Q: What surface does this nanobody cover on its target, a DUF551 domain-containing protein from Microvirga?

Target: MTTGRWLDVSAAPRDGSPVLLWIQDDDSPPDFPVTVGFWETDEIFGVSFWRVFSAHGSSTDFDQHVRGWMPLPQVPDA

Starting binder: DVQLQESGGGLVQAGGSLRLSCAASGSISKFFILGWWRQAPGKEREFVARINRDGKITLADSVKGRFTISIDSAENTLALQMNRLKPEDTAVYYCFAFRDGAYWGQGTQVTVSS

The predicted pose of the binder on its target:
Amino acid sequence: MTTGRWLDVSAAPRDGSPVLLWIQDDDSPPDFPVTVGFWETDEIFGVSFWRVFSAHGSSTDFDQHVRGWMPLPQVPDA
Amino acid sequence: DVQLQESGGGLVQAGGSLRLSCAASGSISKFFILGWWRQAPGKEREFVARINRDGKITLADSVKGRFTISIDSAENTLALQMNRLKPEDTAVYYCFAFRDGAYWGQGTQVTVSS
């Protein structure tokens, strides 16, 4: 279990920038408990939520199950 | 796959009431938005009412004070209580849900006679 340096989800970026998200749902465990995700806003319907990468594309089912976040590492040569 | 089924439409006199229901094929708790839109003949579909997952309710100005939106978690249904109906409320009413995208029901006709 990797718990060090996970940041509080309340401080996670909501500007759509991709981040690492730690997801925990004991009733419906995620394919990837740590994965890339982003805060998504649907402008037509005015709703915002976390979208995460999963084994079968993306998912919004874990929006209320995000436990922490980390910035993505920079690509080399940046 | 999300399927939505409306019921409760019909013919009613002006000043009367109707209650629409919308049954969903999946758990209603997974949706970020549940709501009702309506479309009168020759007009664009227009917003009526919505409820967000956090419980926030938004109503179109034309229905405030007359319509109430609610969720029945035990029945896994969304409801629209329509009171003091007017002829201008005549339309096909569509249940709407947003989860990983938008989902629409097939519509139920509401006709309000003078």
């Amino acid at each position: 279990m990797t718990t060090g340096r996970w940041l509080d989800v309340s401080a996670a970026p909501r500007d759509g920038s991709p981040v690492l998200l730690w997801i925990q749902d004991d009733d419906s465990p995620p394919d990837f408990p740590v994965t890339v995700g982003f805060w998504e806003t649907d402008e037509i319907f005015g709703v915002s939520f976390w979208r995460v990468f999963s084994a079968h594309g993306s998912s919004t089912d874990f929006d209320q199950h995000v436990r922490g976040w980390m910035p993505l590492p920079q690509v080399p040569d940046a | 796959d999300v399927q939505l089924q409306e019921s409760g439409g019909g013919l009613v006199q002006a000043g009367g009431s109707l209650r629409l229901s919308c049954a969903a094929s999946g758990s209603i708790s997974k949706f970020f938005i549940l709501g009702w839109w309506r479309q009168a003949p020759g007009k664009e579909r227009e917003f009526v009412a919505r409820i967000n997952r956090d419980g926030k309710i938004t109503l179109a100005d034309s229905v405030k004070g007359r319509f109430t939106i609610s969720i029945d978690s035990a029945e896994n249904t969304l409801a629209l209580q329509m009171n003091r109906l007017k002829p201008e409320d005549t339309a096909v009413y569509y249940c709407f849900a947003f989860r990983d995208g938008a989902y629409w029901g097939q519509g139920t006709q509401v006709t309000v006679s003078s």

A: It covers a hydrophobic patch formed by target Phe45, Val47 and Phe49, and a polar stretch including Thr60, Asp61, Asp63 and Gln64. Numbering runs sequentially along each chain, with no antibody scheme. Every structure and outcome here is computed, and none rests on a binding measurement.

Q: Suppose the first step changes binder isoleucine 33 to alanine. What happens to binding?

A: It likely improves, making this the current lead. Ile33, in CDR1, rests against target Phe45 and Val47, which alanine only grazes. The smaller residue may let its neighbours settle: binder Trp37 now meets target Ile44, binder Arg50 leans on Phe45, and binder Asn52 hydrogen-bonds to the target's Gly46 backbone.

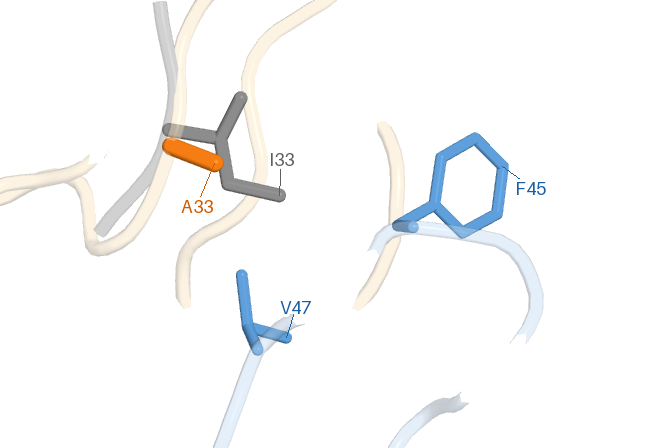
Isoleucine 33 to alanine, with the old side chain gray, the new one orange, and target Phe45 and Val47 blue. Only one of the repeated predictions is pictured each time, with dashes for its possible hydrogen bonds; the discussion ignores those that don't recur across predictions.

Q: Does it bind better with phenylalanine 32 to tryptophan and phenylalanine 96 to tyrosine?

A: No, it is predicted to bind worse. Binder Phe32 touches target Val47, Phe49, Thr60 and Asp63, while Phe96 in CDR3 meets target Phe45. Both replacements are bulkier, but the variant cannot be placed reliably, so crowding is only a guess.

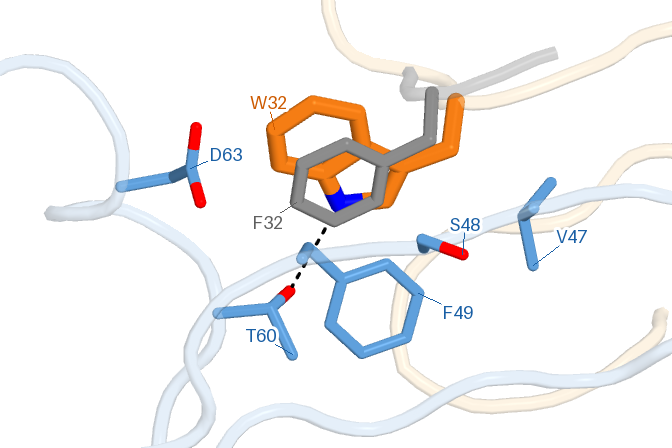
Phenylalanine 32 to tryptophan, near target Val47, Phe49, Thr60 and Asp63.

Q: Good or bad for binding: phenylalanine 32 to leucine with alanine 102 to proline?

A: Good, by prediction, and both carry forward. Leu32 keeps target Phe49 and Asp63, Pro102 in CDR3 touches target Phe45 as alanine does, and binder Lys30 gains target Asp61. Leucine may fit better or proline may stiffen the loop; their effects aren't separated.

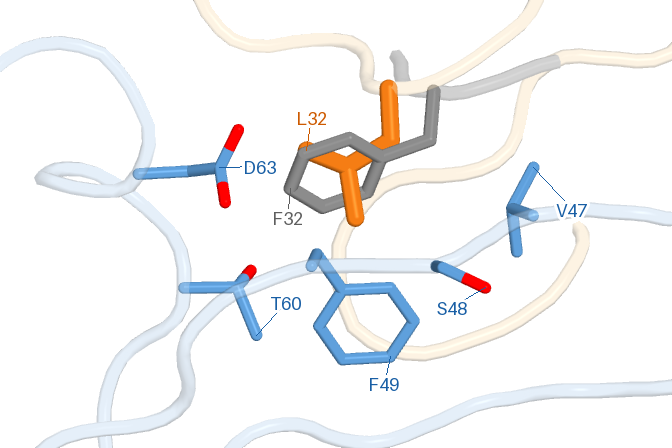
Phenylalanine 32 to leucine, near target Val47, Phe49, Thr60 and Asp63.

Q: How's binding affected by arginine 50 to asparagine with arginine 99 to glycine?

A: Very negatively, in the model. Arg50 in CDR2 hydrogen-bonds to the target's Phe45 backbone. Arg99 in CDR3 forms a salt bridge with target Asp61 and a backbone hydrogen bond to Thr60. The short replacements probably lack arginine's reach, though their contacts are uncertain.

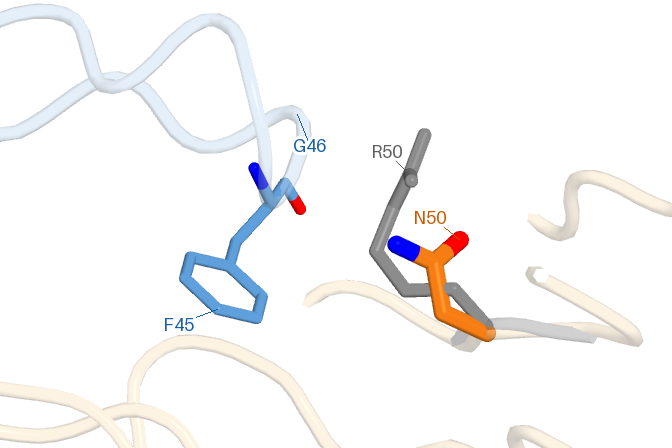
Arginine 50 to asparagine, overlaid on the earlier pose beside target Phe45 and Gly46.

Q: Suppose the edit is lysine 30 to glutamine. What happens?

A: Binding probably weakens. Lys30 in CDR1 lies against target Asp61, whereas glutamine finds no lasting partner, and binder Arg99 loses its salt bridge too. Lysine's charge plausibly suits this acidic spot.

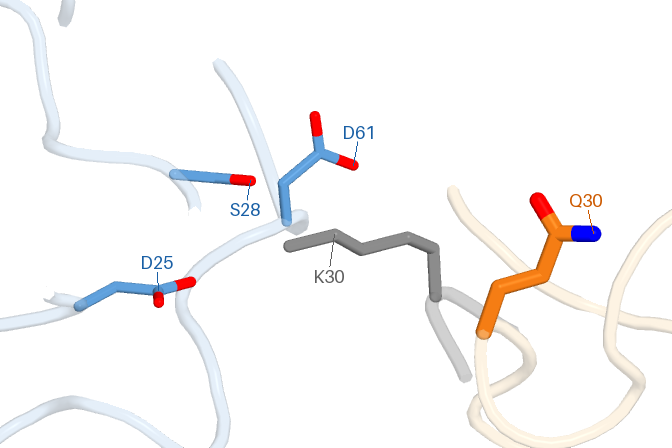
Lysine 30 to glutamine, near target Asp25, Ser28 and Asp61.

Q: Does it bind better with arginine 53 to asparagine?

A: Yes, better binding is predicted, and the edit joins the current lead. This CDR2 residue trades a salt bridge with target Asp63 for a hydrogen bond, still touching Gln64, while binder Leu32 gains target Thr60. A compact fit seems to outweigh charge here.

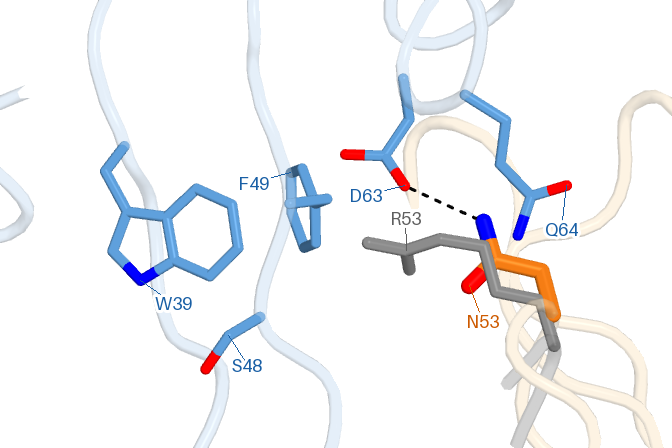
Arginine 53 to asparagine, near target Asp63 and Gln64.

Q: Good or bad: phenylalanine 98 to valine?

A: Very bad, as modelled. This CDR3 ring spans target Asp42, Phe45, Val47 and Phe49. Valine reaches only Phe45, and binder Asn52 loses its hydrogen bond. The patch apparently needs a broad side chain to cover it.

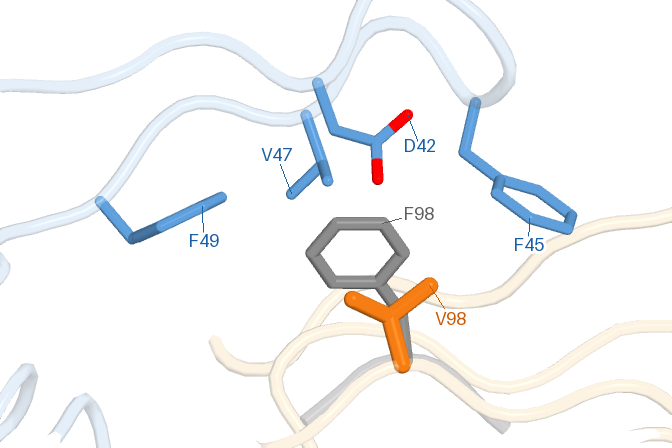
Phenylalanine 98 to valine, near target Asp42, Phe45, Val47 and Phe49.

Q: How's binding affected by lysine 30 to arginine with asparagine 53 to arginine?

A: Negatively, the prediction says. Arg30 loses target Asp61 despite keeping the charge, Arg53 touches target Gln64 without bonding to Asp63, and binder Leu32 leaves target Thr60. A positive charge near an acid doesn't guarantee pairing.

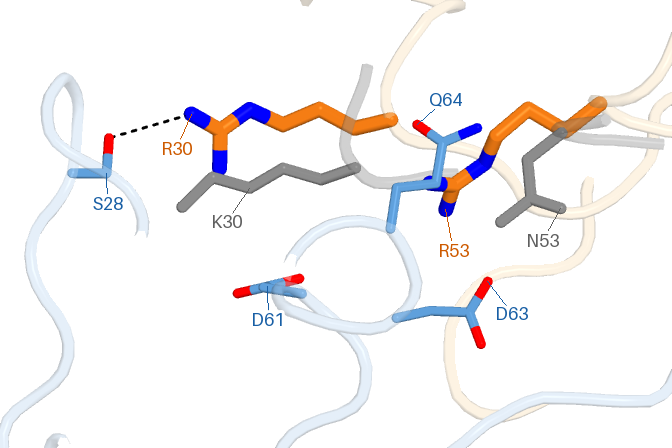
Lysine 30 to arginine and asparagine 53 to arginine, near target Asp61, Asp63 and Gln64.

Q: Suppose a step combines leucine 32 to valine and asparagine 52 to glycine. What then?

A: Binding probably weakens. Val32 keeps target Phe49 but misses Thr60 and Asp63, and glycine in CDR2 gives up the bond to target Gly46. Binder Arg99's backbone bond also goes. Either edit could be responsible.

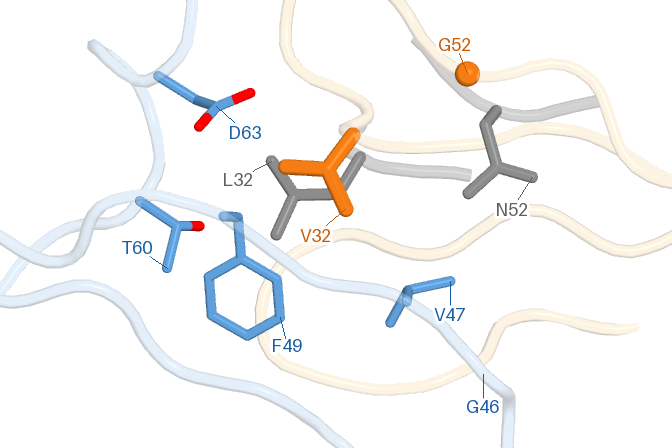
Leucine 32 to valine and asparagine 52 to glycine, near target Gly46, Phe49, Thr60 and Asp63.

Q: Does it bind better with arginine 99 to tyrosine?

A: No, it is expected to bind much worse. Tyrosine keeps the backbone bond to target Thr60 but offers Asp61 only a neutral hydrogen bond. Binder Lys30 and Asn52 also lose their contacts, suggesting that arginine's salt bridge helps anchor the wider interface.

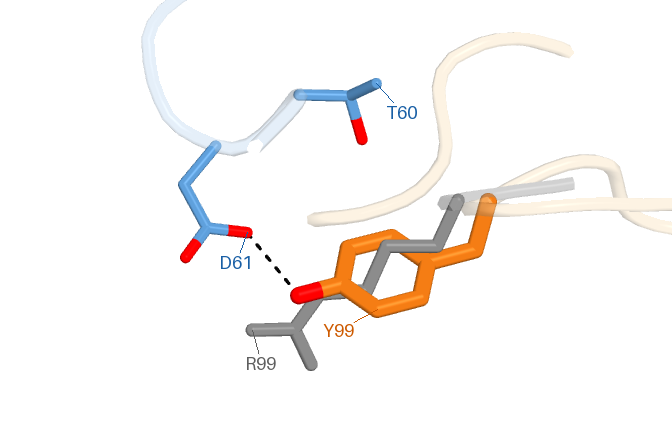
Arginine 99 to tyrosine, near target Thr60 and Asp61.

Q: Good or bad for binding: arginine 50 to threonine?

A: Very bad, by prediction. Arginine bonds to the target's Phe45 backbone and lies against Gly46. Threonine, presumably too short, does neither, and binder Asn52 loses its neighbouring backbone partner as well.

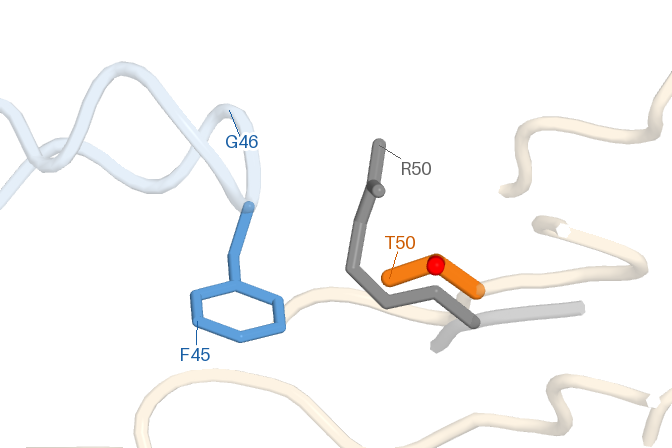
Arginine 50 to threonine, near target Phe45 and Gly46.

Q: How's binding affected by arginine 50 to tyrosine with asparagine 53 to histidine?

A: Computed binding falls sharply. Rings replace the side chains that bond to the target's Phe45 backbone and Asp63. They may not reproduce that geometry, but no dependable arrangement emerges to show it.

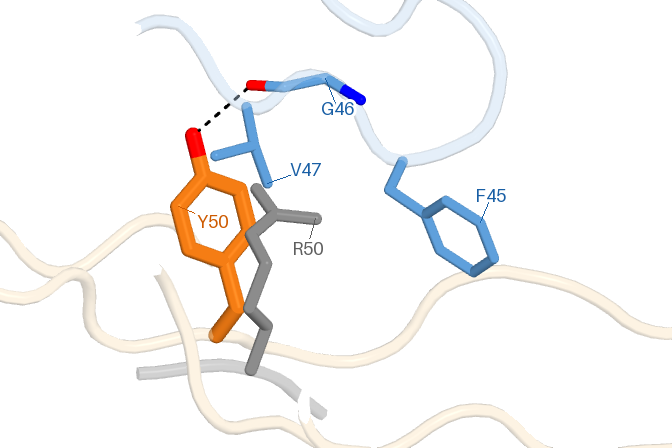
Arginine 50 to tyrosine, near target Phe45, Gly46 and Val47.

Q: Suppose phenylalanine 98 to tyrosine comes with glycine 101 to arginine. What happens?

A: Binding likely improves, and both enter the current lead. Tyr98 keeps the ring's packing and adds a hydrogen bond to target Asp42, while the backbone of binder Asp100 gains one to target Arg51. Binder position 101 has no stable contact before or after. The new hydroxyl is a tempting explanation, but it isn't tested alone.

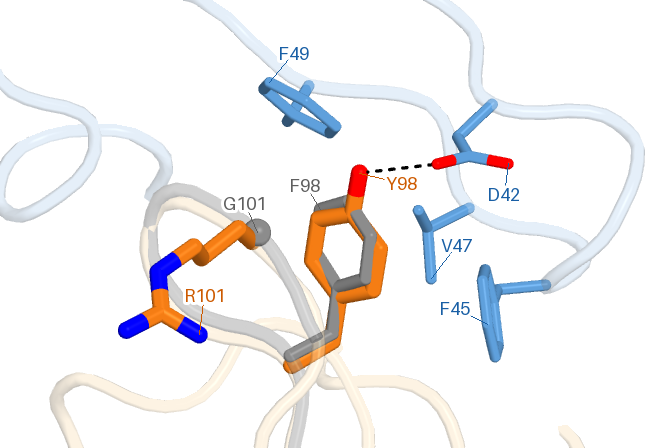
Phenylalanine 98 to tyrosine and glycine 101 to arginine, with target Asp42, Phe45, Val47 and Phe49.

Q: Does it bind better with tyrosine 98 to histidine?

A: No, worse in the model. Histidine keeps the same partners, including the bond to target Asp42, and binder Asn53 even gains a bond to target Gln64. The contacts don't explain the drop; perhaps a smaller, more polar ring covers the hydrophobic patch less well.

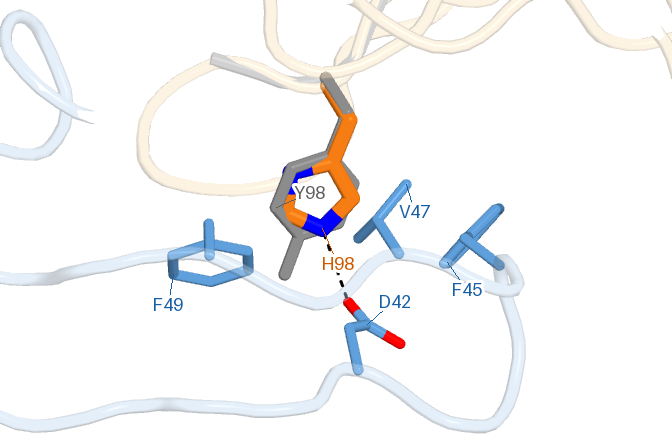
Tyrosine 98 to histidine, near target Asp42, Phe45, Val47 and Phe49.

Q: Good or bad: leucine 32 to serine?

A: Very bad, as predicted. Serine retains target Phe49 but loses Thr60 and Asp63. Small and polar, it probably leaves open the space that leucine fills.

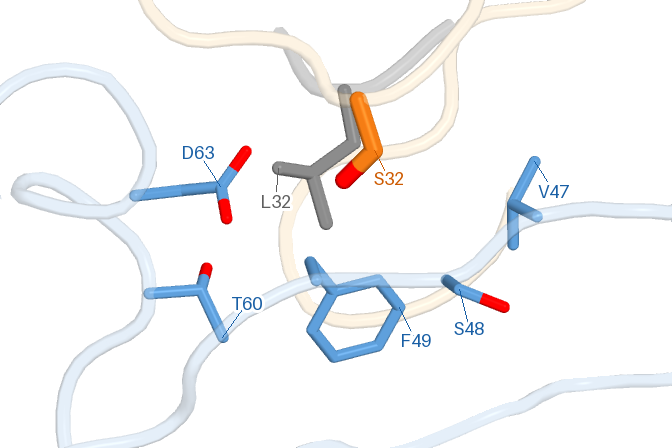
Leucine 32 to serine, near target Phe49, Thr60 and Asp63.

Q: How's binding affected by tyrosine 98 to asparagine with arginine 99 to serine?

A: It is expected to suffer greatly. The binder loses both the ring over the hydrophobic patch and the charge paired with target Asp61. Where the replacements sit is unclear, though the result agrees with earlier single edits at these positions.

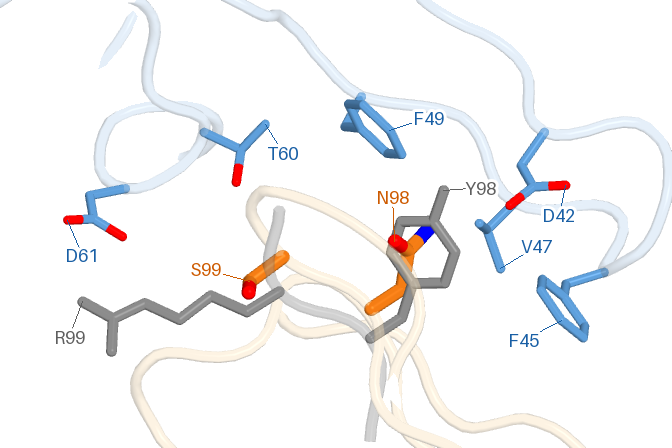
Tyrosine 98 to asparagine and arginine 99 to serine, near target Asp42, Phe45, Phe49 and Asp61.

Q: Suppose the edits are asparagine 53 to serine and proline 102 to threonine. What follows?

A: Binding probably weakens a great deal. Ser53 only brushes target Asp63 and Gln64, losing the hydrogen bond, while Thr102 still meets target Phe45. Shorter reach, a looser CDR3 or both could be the cause.

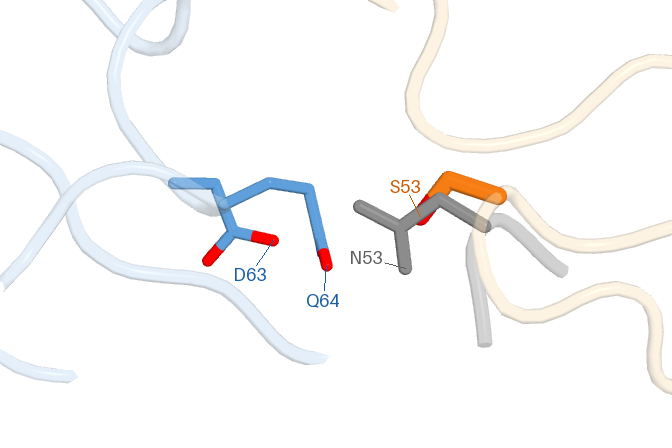
Asparagine 53 to serine, near target Asp63 and Gln64.

Q: Does it bind better with leucine 32 to threonine and aspartate 100 to serine?

A: No, far worse by prediction. Thr32 holds only target Phe49, and Ser100 swaps the backbone bond to target Arg51 for a bond to Thr60. Binder Arg99 loses its own bond to Thr60, and binder Lys30 and Asn52 lose their contacts. Neither edit can be singled out.

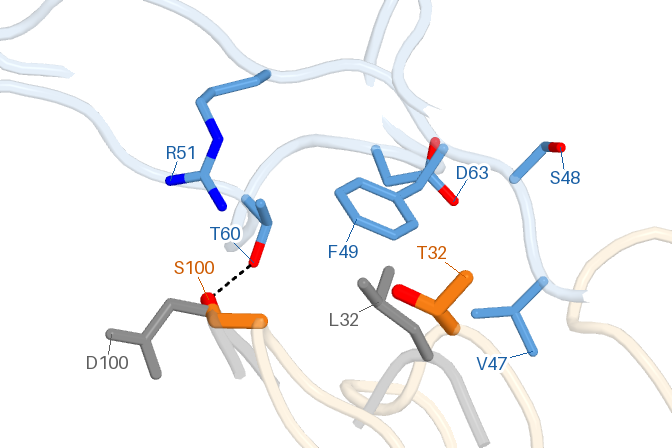
Leucine 32 to threonine and aspartate 100 to serine, near target Phe49, Arg51, Thr60 and Asp63.

Q: Which design comes out best overall?

A: The current lead, predicted to bind far better than the start, is: DVQLQESGGGLVQAGGSLRLSCAASGSISKFLALGWWRQAPGKEREFVARINNDGKITLADSVKGRFTISIDSAENTLALQMNRLKPEDTAVYYCFAYRDRPYWGQGTQVTVSS

It carries Leu32, Ala33, Asn53, Tyr98, Arg101 and Pro102, and its interface is modelled with confidence.

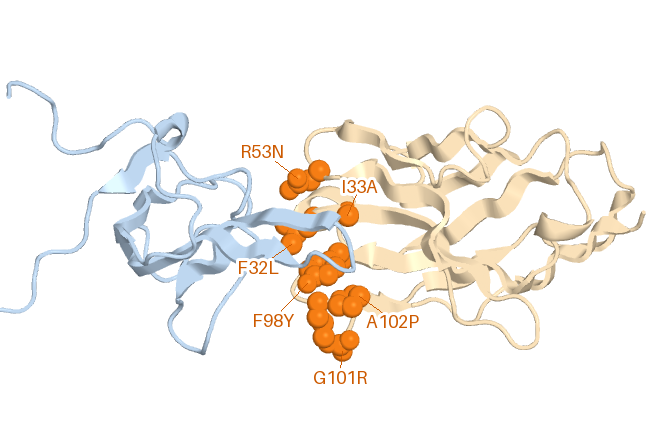
The final complex, with the target pale blue, the binder pale orange and side chains that differ from the start as orange spheres.

Q: What does this target want from a binder?

A: The predictions favor a well-covered hydrophobic patch with polar bonds around it. Binder position 98 suits a large aromatic ring, with tyrosine also reaching target Asp42, while binder Trp37, Phe96, Pro102 and Trp104 surround target Phe45. In CDR1, they favor leucine at 32, a small alanine at 33, and Lys30, which meets target Asp61 and forms a salt bridge with target Asp25.

They also favor binder Arg50 and Asn52 for the target backbone at Phe45 and Gly46, binder Asn53 for target Asp63, and binder Arg99 for target Asp61. They argue against replacing either of those arginines, shrinking the residues at 32 or 98, or assuming that any positive side chain will suit an acidic neighbour.